# Reading the interface between a minibinder and a peroxiredoxin

A cysteine near the start of a helix is the landmark of this site on the target, a bacterial thioredoxin-dependent peroxiredoxin. Enzymes of this family use that cysteine to reduce peroxides.

Target sequence: MAKEFTTPEAGQKAPMFKGTTQDGNQVKLSDYRGRKLALYFYPKDNTSGCTKQACNLRDGYRDLLDAGVAVVGVSIDDRKSHESFASRYELPFPLIADVDKKVVNAYGVYGERSLYGRKFMGTKRHTFLIDEKGIIIHVFKRPKVGDHAAEILKKFSAA

Starting binder, a helical protein of 91 residues: SPYVRMVVEIILAVLEDYAPIDRDARDLLREHRDFARRVRRGGYVDEEELKRVTRSYHDQLIDILFNIRDRGGGNNDIIDDIIDMLEMKMP

Predicted structure:
């Protein structure tokens, strides 16, 4: 029986998360109470789509902060990979090294898929917008990697 | 490298599926037509050429797929899965 992804929906409490960032610091969901949060999941460091997305969020980061929106990225890459990725592209936000897959599984974005006669394990590119009380207000299942900061701001301002 | 050859075979199959509906996919497939023929026949391909062309295909195809998805030109669930697969399979 194929496993289905059980992704949280808008209106639900955000699943708890904690993890080590590229700098060796711990972050957890409760650190963001009282702040808006864009928690984004991406497949793999240093790929062209993931780099474009991260660089777009970097370029819009001042506007996000001015609107009270924090950014946290998550992938299953290790801390050393995240350190290199964040340094190379000057990413100003934390990246959780979810090597044990606890966060990607809690958010229902990790699993097996089959295409072109091949199976692969991977993380779906999803962004969860979480309000000051820890409630998911929107899920981007198809973030526009070249326009993502803008669509995040638009969605929070309409809420 | 059997791994890099596997990746380029996936890329070529994807390009063939999207070439009928996307000009950039058609153009990319044509850019390395002789290379693509050698790969599909199982013939010899120089290892440096294989890596170089596969990396070029990989980066360009991902951009093409985002474009197709964002304009509504295909099944977005399938396109998302293809992009995710390609990003997990770096040449």
């Amino acid at each position: 029986m194929a496993k289905e992804f059980t992704t949280p929906e808008a209106g639900q409490k955000a699943p708890m998360f904690k993890g080590t960032t590229q700098d060796g610091n711990q972050v957890k969901l409760s650190d963001y109470r009282g702040r808006k949060l864009a928690l984004y999941f991406y497949p793999k460091d240093n790929t062209s789509g993931c780099t474009k997305q991260a660089c777009n969020l970097r370029d819009g980061y001042r506007d996000l902060l001015d609107a009270g929106v924090a950014v946290v990225g998550v992938s299953i890459d290790d801390r050393k990979s995240h350190e290199s990725f964040a340094s190379r592209y000057e990413l100003p936000f934390p990246l959780i090294a979810d090597v044990d897959k606890k966060v990607v599984n809690a958010y229902g974005v990790y699993g097996e898929r089959s295409l072109y006669g091949r199976k692969f394990m991977g993380t779906k590119r999803h962004t969860f917008l979480i309000d000051e009380k820890g409630i998911i207000i929107h899920v981007f299942k198809r973030p526009k990697v070249g326009d993502h900061a803008a669509e995040i701001l638009k969605k929070f301002s309409a809420a | 490298s059997p791994y890099v050859r596997m990746v380029v075979e996936i890329i070529l199959a994807v390009l063939e599926d999207y070439a009928p509906i996307d000009r950039d996919a058609r153009d990319l497939l044509r850019e390395h037509r002789d290379f693509a023929r050698r790969v599909r026949r199982g013939g010899y391909v120089d290892e440096e050429e294989l890596k170089r062309v596969t990396r070029s295909y990989h980066d360009q195809l991902i951009d093409i797929l985002f474009n197709i998805r964002d304009r509504g030109g295909g099944n977005n669930d399938i396109i998302d899965d293809i992009i995710d697969m390609l990003e997990m399979k770096m040449p």

All structures and outcomes here come from computation, with no affinity measured. Each variant is compared with its parent, the best design so far.

## Asn76Pro

Asn76, in binder helix 4, rests against target Arg142. With proline here, the binder is predicted to bind better, and this variant becomes the parent. Proline keeps the same contact, so the benefit may come from its ring stiffening the start of the helix.

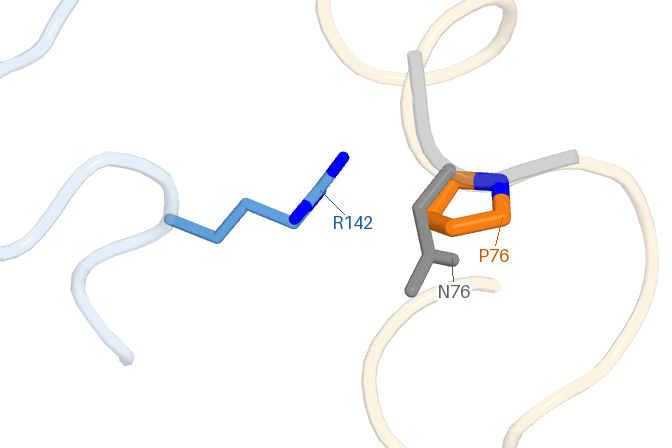
Asn76Pro beside target Arg142, with the old side chain gray, the new one orange and target residues blue. Each close-up shows one of several predicted models, with close polar atoms joined by dashes; some don't hold up in repeat predictions, and the text doesn't count them.

## Met90Gln

Met90, in the binder's tail, touches target Thr47. Predicted affinity is about unchanged, so the parent stays. Glutamine also reaches Thr47, suggesting that this contact does not require a hydrophobic residue.

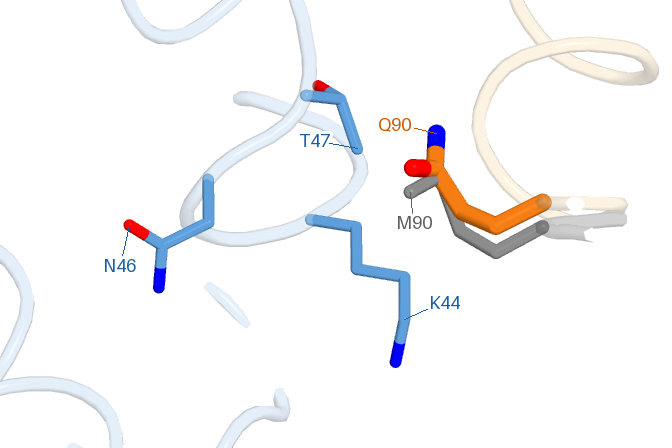
Met90Gln with target Lys44, Asn46 and Thr47.

## Met85Arg

Met85, in binder helix 4, nestles against target Leu115 and Phe120. Arginine is expected to make the binder far inferior to the parent. No reliable bound arrangement emerges, probably because a charge is costly to bury against these hydrophobic side chains.

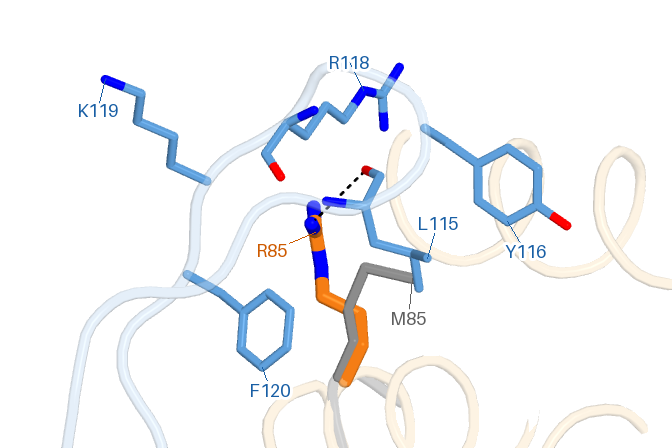
Met85Arg with target Leu115, Tyr116 and Phe120.

## Glu87Asp

Glu87, in binder helix 4, hydrogen-bonds to target Thr47 and the backbone of Gly49 and Cys50, the landmark cysteine, and forms a salt bridge with Arg125. If it is shortened to aspartate, predicted binding is far worse.

Aspartate keeps Thr47 and Arg125 and touches Pro43, but loses the backbone bonds. Exposed amides at the start of a helix welcome a carboxylate, and glutamate's extra carbon is probably needed to reach them.

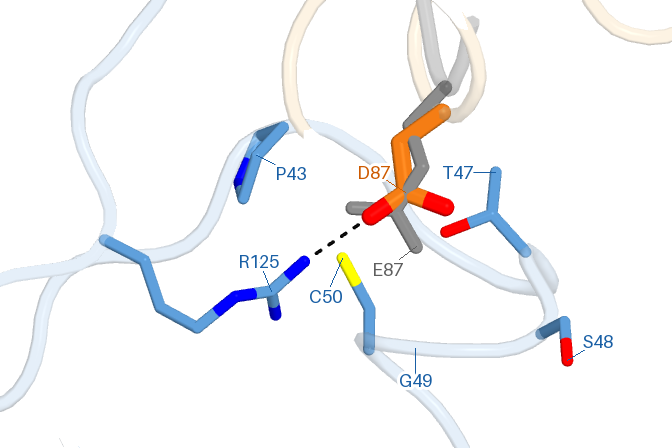
Glu87Asp with target Thr47, Gly49, Cys50 and Arg125.

## Ile62Leu

Ile62, in binder helix 3, grazes target Ser48 and Gly49. Computed affinity declines with leucine, so isoleucine stays. Leucine brushes only Ser48, a difference too small to explain the result.

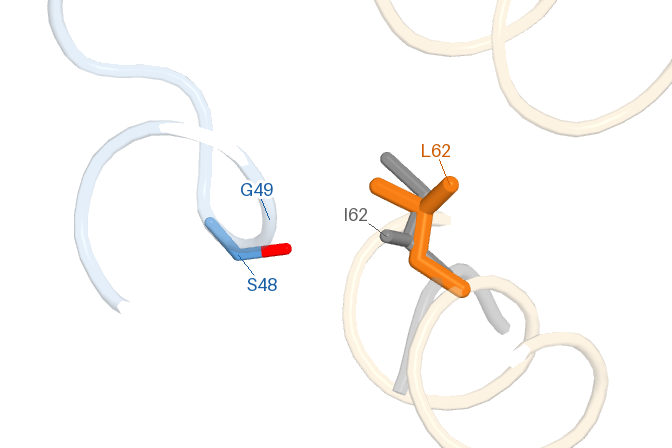
Ile62Leu with target Ser48 and Gly49.

## Val14Leu

Val14, in binder helix 1, lies against target Tyr116. As modelled, leucine leaves the binder far weaker than the parent. It still touches Tyr116, but binder Ala13 and Asp17 no longer pack there, and Met6 loses target Arg118. The longer side chain may hold its neighbours away from the target.

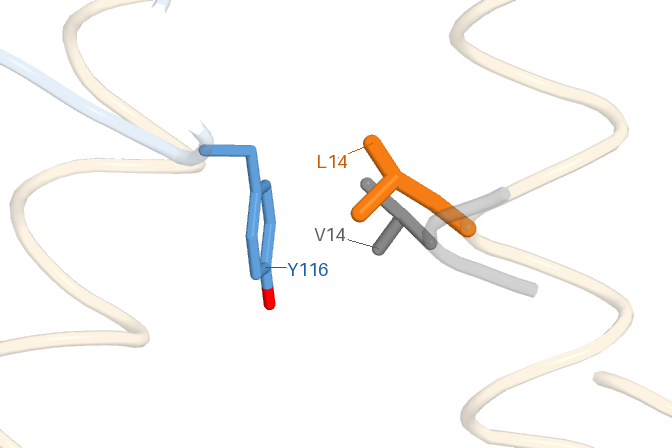
Val14Leu with target Tyr116.

## Thr54Val, Asp84Thr, Glu87Asp and Lys89Met

In binder helix 4, Asp84 pairs with target Arg113 and touches Phe120, while Glu87 bonds around Cys50. Thr54 in helix 3 and Lys89 in helix 4 have no consistent target partner. With all four substitutions, the binder is predicted to bind worse, and none is kept.

Thr84 trades the salt bridge for packing against target Pro43, Phe120 and Gly122, and Asp87 again misses the backbone. Met89 reaches target Arg118, while Val54 stays clear. The decline is milder than with Glu87Asp alone, hinting at compensation that cannot be assigned to one substitution.

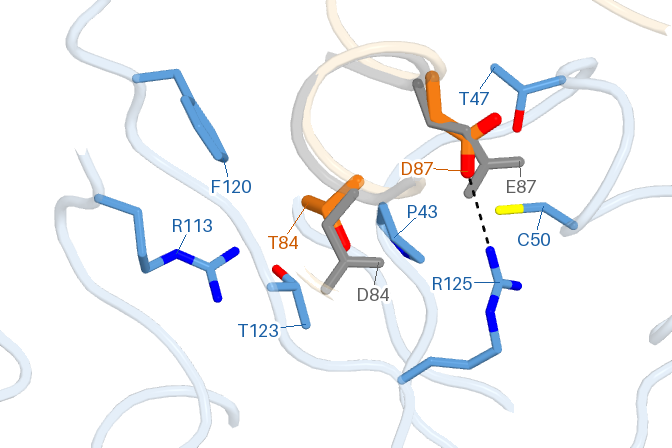
Glu87Asp and Asp84Thr with target Thr47, Cys50, Arg113 and Arg125.

## Asp59Tyr

Asp59, in binder helix 3, just reaches target Ser48. Predicted affinity shows no real departure from the parent, which stays. Tyrosine lies more fully against Ser48, so added contact need not bring a benefit.

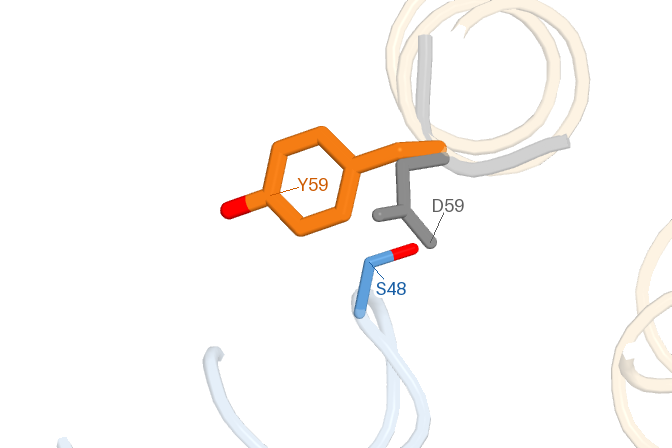
Asp59Tyr with target Ser48.

## Asp84Ser

Binder Asp84, which meets target Arg113 and Phe120, now changes alone. Serine is expected to make the binder inferior to the parent. It still touches Phe120 and hydrogen-bonds to Arg113, but a neutral hydroxyl seems a poor replacement for the salt bridge.

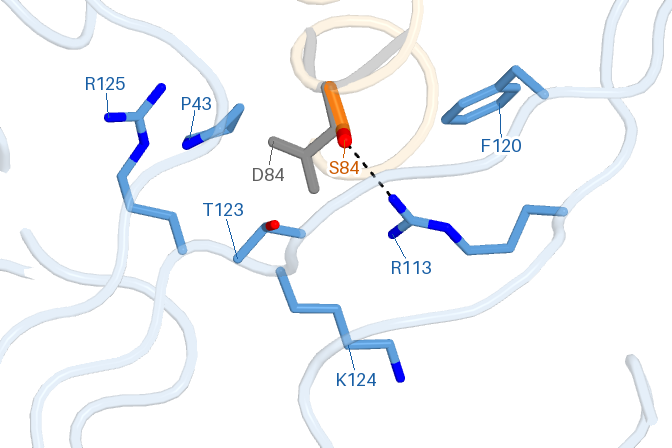
Asp84Ser with target Pro43, Arg113 and Phe120.

## Arg23Asp

Arg23, in binder helix 2, makes no lasting contact with the target. If its charge is reversed, the binder is predicted to bind about equally well, and the parent stays. Aspartate also lies outside the interface, which likely explains the tolerance.

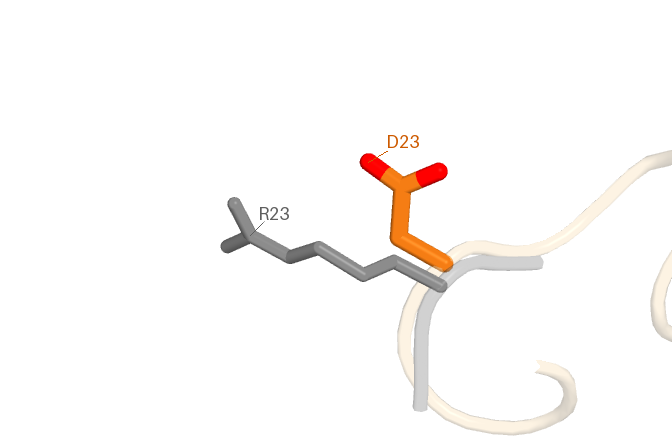
Arg23Asp, with no target residue close enough to draw.

## Asp80Ser

Asp80, in binder helix 4, forms a salt bridge with target Arg142. Computed affinity improves with serine, making this variant the parent. Serine hardly reaches Arg142, so the contacts do not explain the gain. One possibility is that binder Asp77, which also pairs with that arginine, leaves a second acid with little to repay the cost of shedding its water.

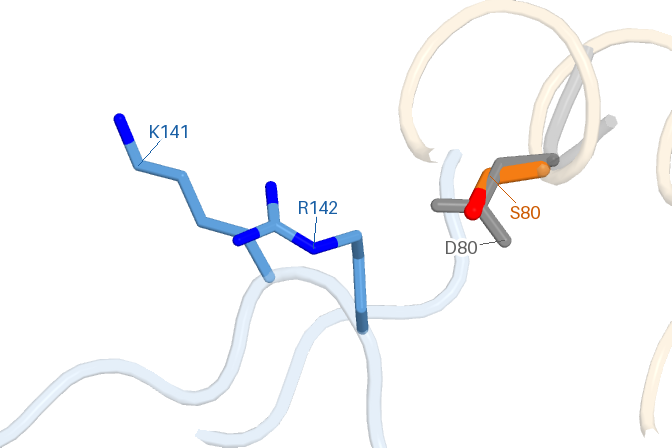
Asp80Ser with target Lys141 and Arg142.

## Ile78Met

Ile78, in binder helix 4, skims target Leu115. Methionine leaves predicted binding on par with the parent and is not kept. Its contact is just as faint, consistent with a position at the rim.

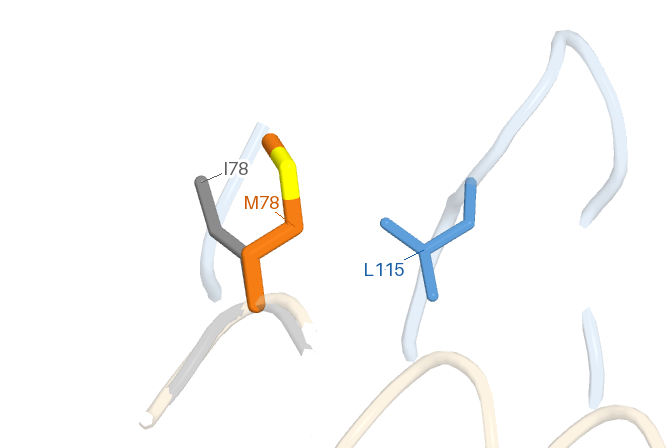
Ile78Met with target Leu115.

## Ala13Met, Ile62Val, Ile78Arg and Met90Gln

Ala13, in binder helix 1, touches target Tyr116, and binder Met90 touches Thr47. Binder Ile62 grazes target Ser48 and Gly49, as Ile78 does Leu115. If all four change, the binder is predicted to bind better, and all are carried forward.

Met13 stays against Tyr116, Val62 and Arg78 make only glancing contacts, and Gln90 adds a hydrogen bond to the backbone of target Asn46. Elsewhere, binder Asp59 settles against target Ser48, and Met85 against Tyr116. Small adjustments may add up, but no substitution can claim the credit, and Met90Gln alone is neutral in an earlier parent.

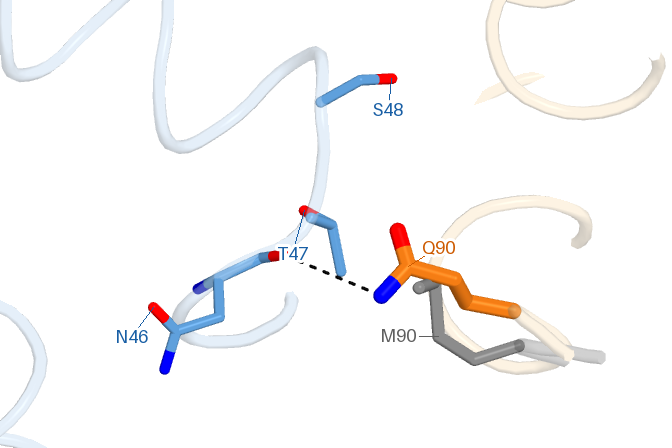
Met90Gln with target Asn46, Thr47 and Ser48.

## Arg78Tyr

Binder Arg78 lightly brushes target Leu115 and Tyr116. Modelled affinity holds about level with tyrosine, so arginine stays. The ring leans on Leu115 while binder Met85 loses Tyr116, changes that may offset each other.

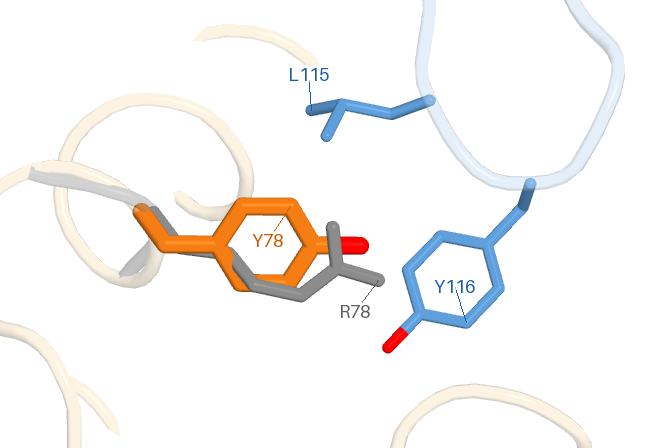
Arg78Tyr with target Leu115 and Tyr116.

## Arg69Ser, Asp77Asn, Ile82Glu and Met85Glu

Arg69, in binder helix 3, hydrogen-bonds to the backbone of target Arg142 and Pro143. In helix 4, Asp77 pairs with target Arg142, while Ile82 and Met85 cover Leu115 and Tyr116, with Met85 also reaching Phe120. Together, the substitutions are expected to make the binder far inferior to the parent.

The variant cannot be placed on the target with confidence. Acids facing a hydrophobic patch and weakened polar links are both plausible causes, and their effects cannot be separated.

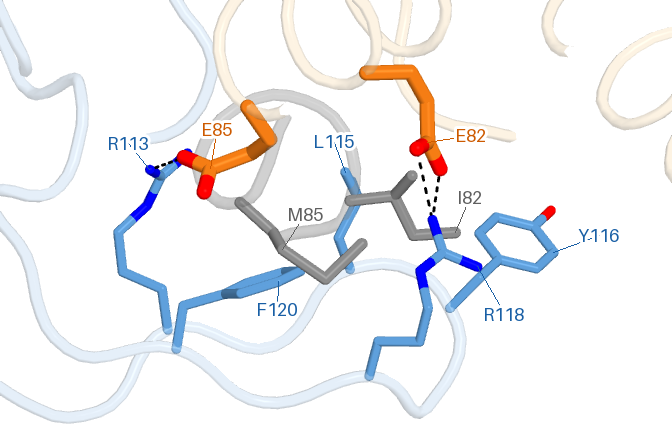
Met85Glu and Ile82Glu with target Leu115, Tyr116 and Phe120.

## Met13Ala, Val45Ser, Phe66His and Asp84Thr

Binder Met13 touches target Tyr116, and Phe66, in helix 3, spans target Gly49 and Val145. Binder Asp84 touches target Pro43 and pairs with Arg113, while Val45, in a binder loop, has no regular partner. With these substitutions, predicted binding is far worse, so the parent stays.

Ala13 still touches Tyr116, and Ser45 stays clear. His66 keeps only Val145, and binder Glu87 also stops packing against Gly49. Thr84 again lies against Pro43, Phe120 and Gly122 without a salt bridge. That loss and the looser fit at Gly49 may both contribute.

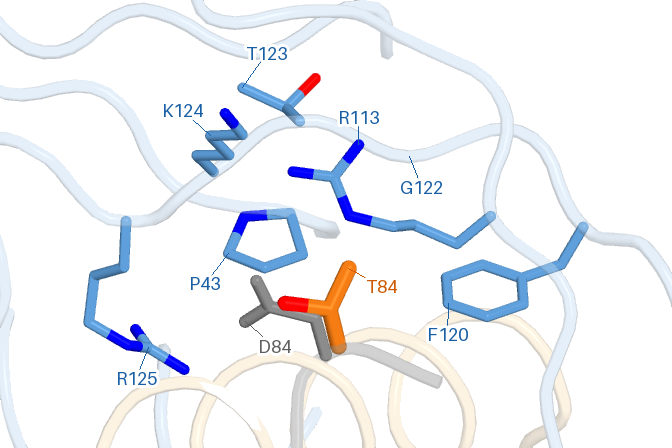
Asp84Thr with target Pro43, Arg113, Phe120 and Gly122.

## The resulting design

The best design carries Ala13Met, Ile62Val, Asn76Pro, Ile78Arg, Asp80Ser and Met90Gln. It is predicted to bind far better than the start, with a confidently modelled interface.

Final sequence: SPYVRMVVEIILMVLEDYAPIDRDARDLLREHRDFARRVRRGGYVDEEELKRVTRSYHDQLVDILFNIRDRGGGNPDRISDIIDMLEMKQP

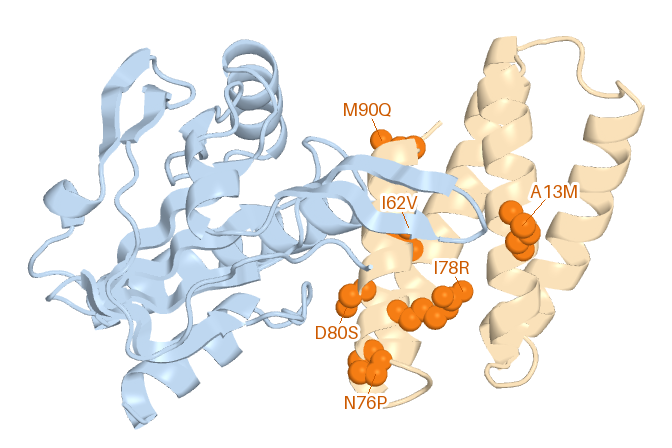
The whole complex, with the target pale blue, the binder pale orange and side chains that differ from the start as orange spheres.

## What this target wants

The predictions favor glutamate at binder position 87, long enough to reach the backbone of target Gly49 and Cys50 while pairing with Arg125. They also favor aspartate at 84, opposite Arg113.

Against target Leu115, Tyr116 and Phe120, they favor well-fitted hydrophobic side chains: methionine at 85 and compact valine at 14. Binder Ile82, Phe66, Arg69 and Asp77 also appear to support the interface, though they are varied only in groups. Near target Arg142, proline is preferred at 76 and serine over aspartate at 80. Binder positions 23, 59, 78 and 90 tolerate the substitutions tried.

The predictions argue against shortening Glu87, neutralizing Asp84, placing a charge at 85, or putting leucine at 14 or 62.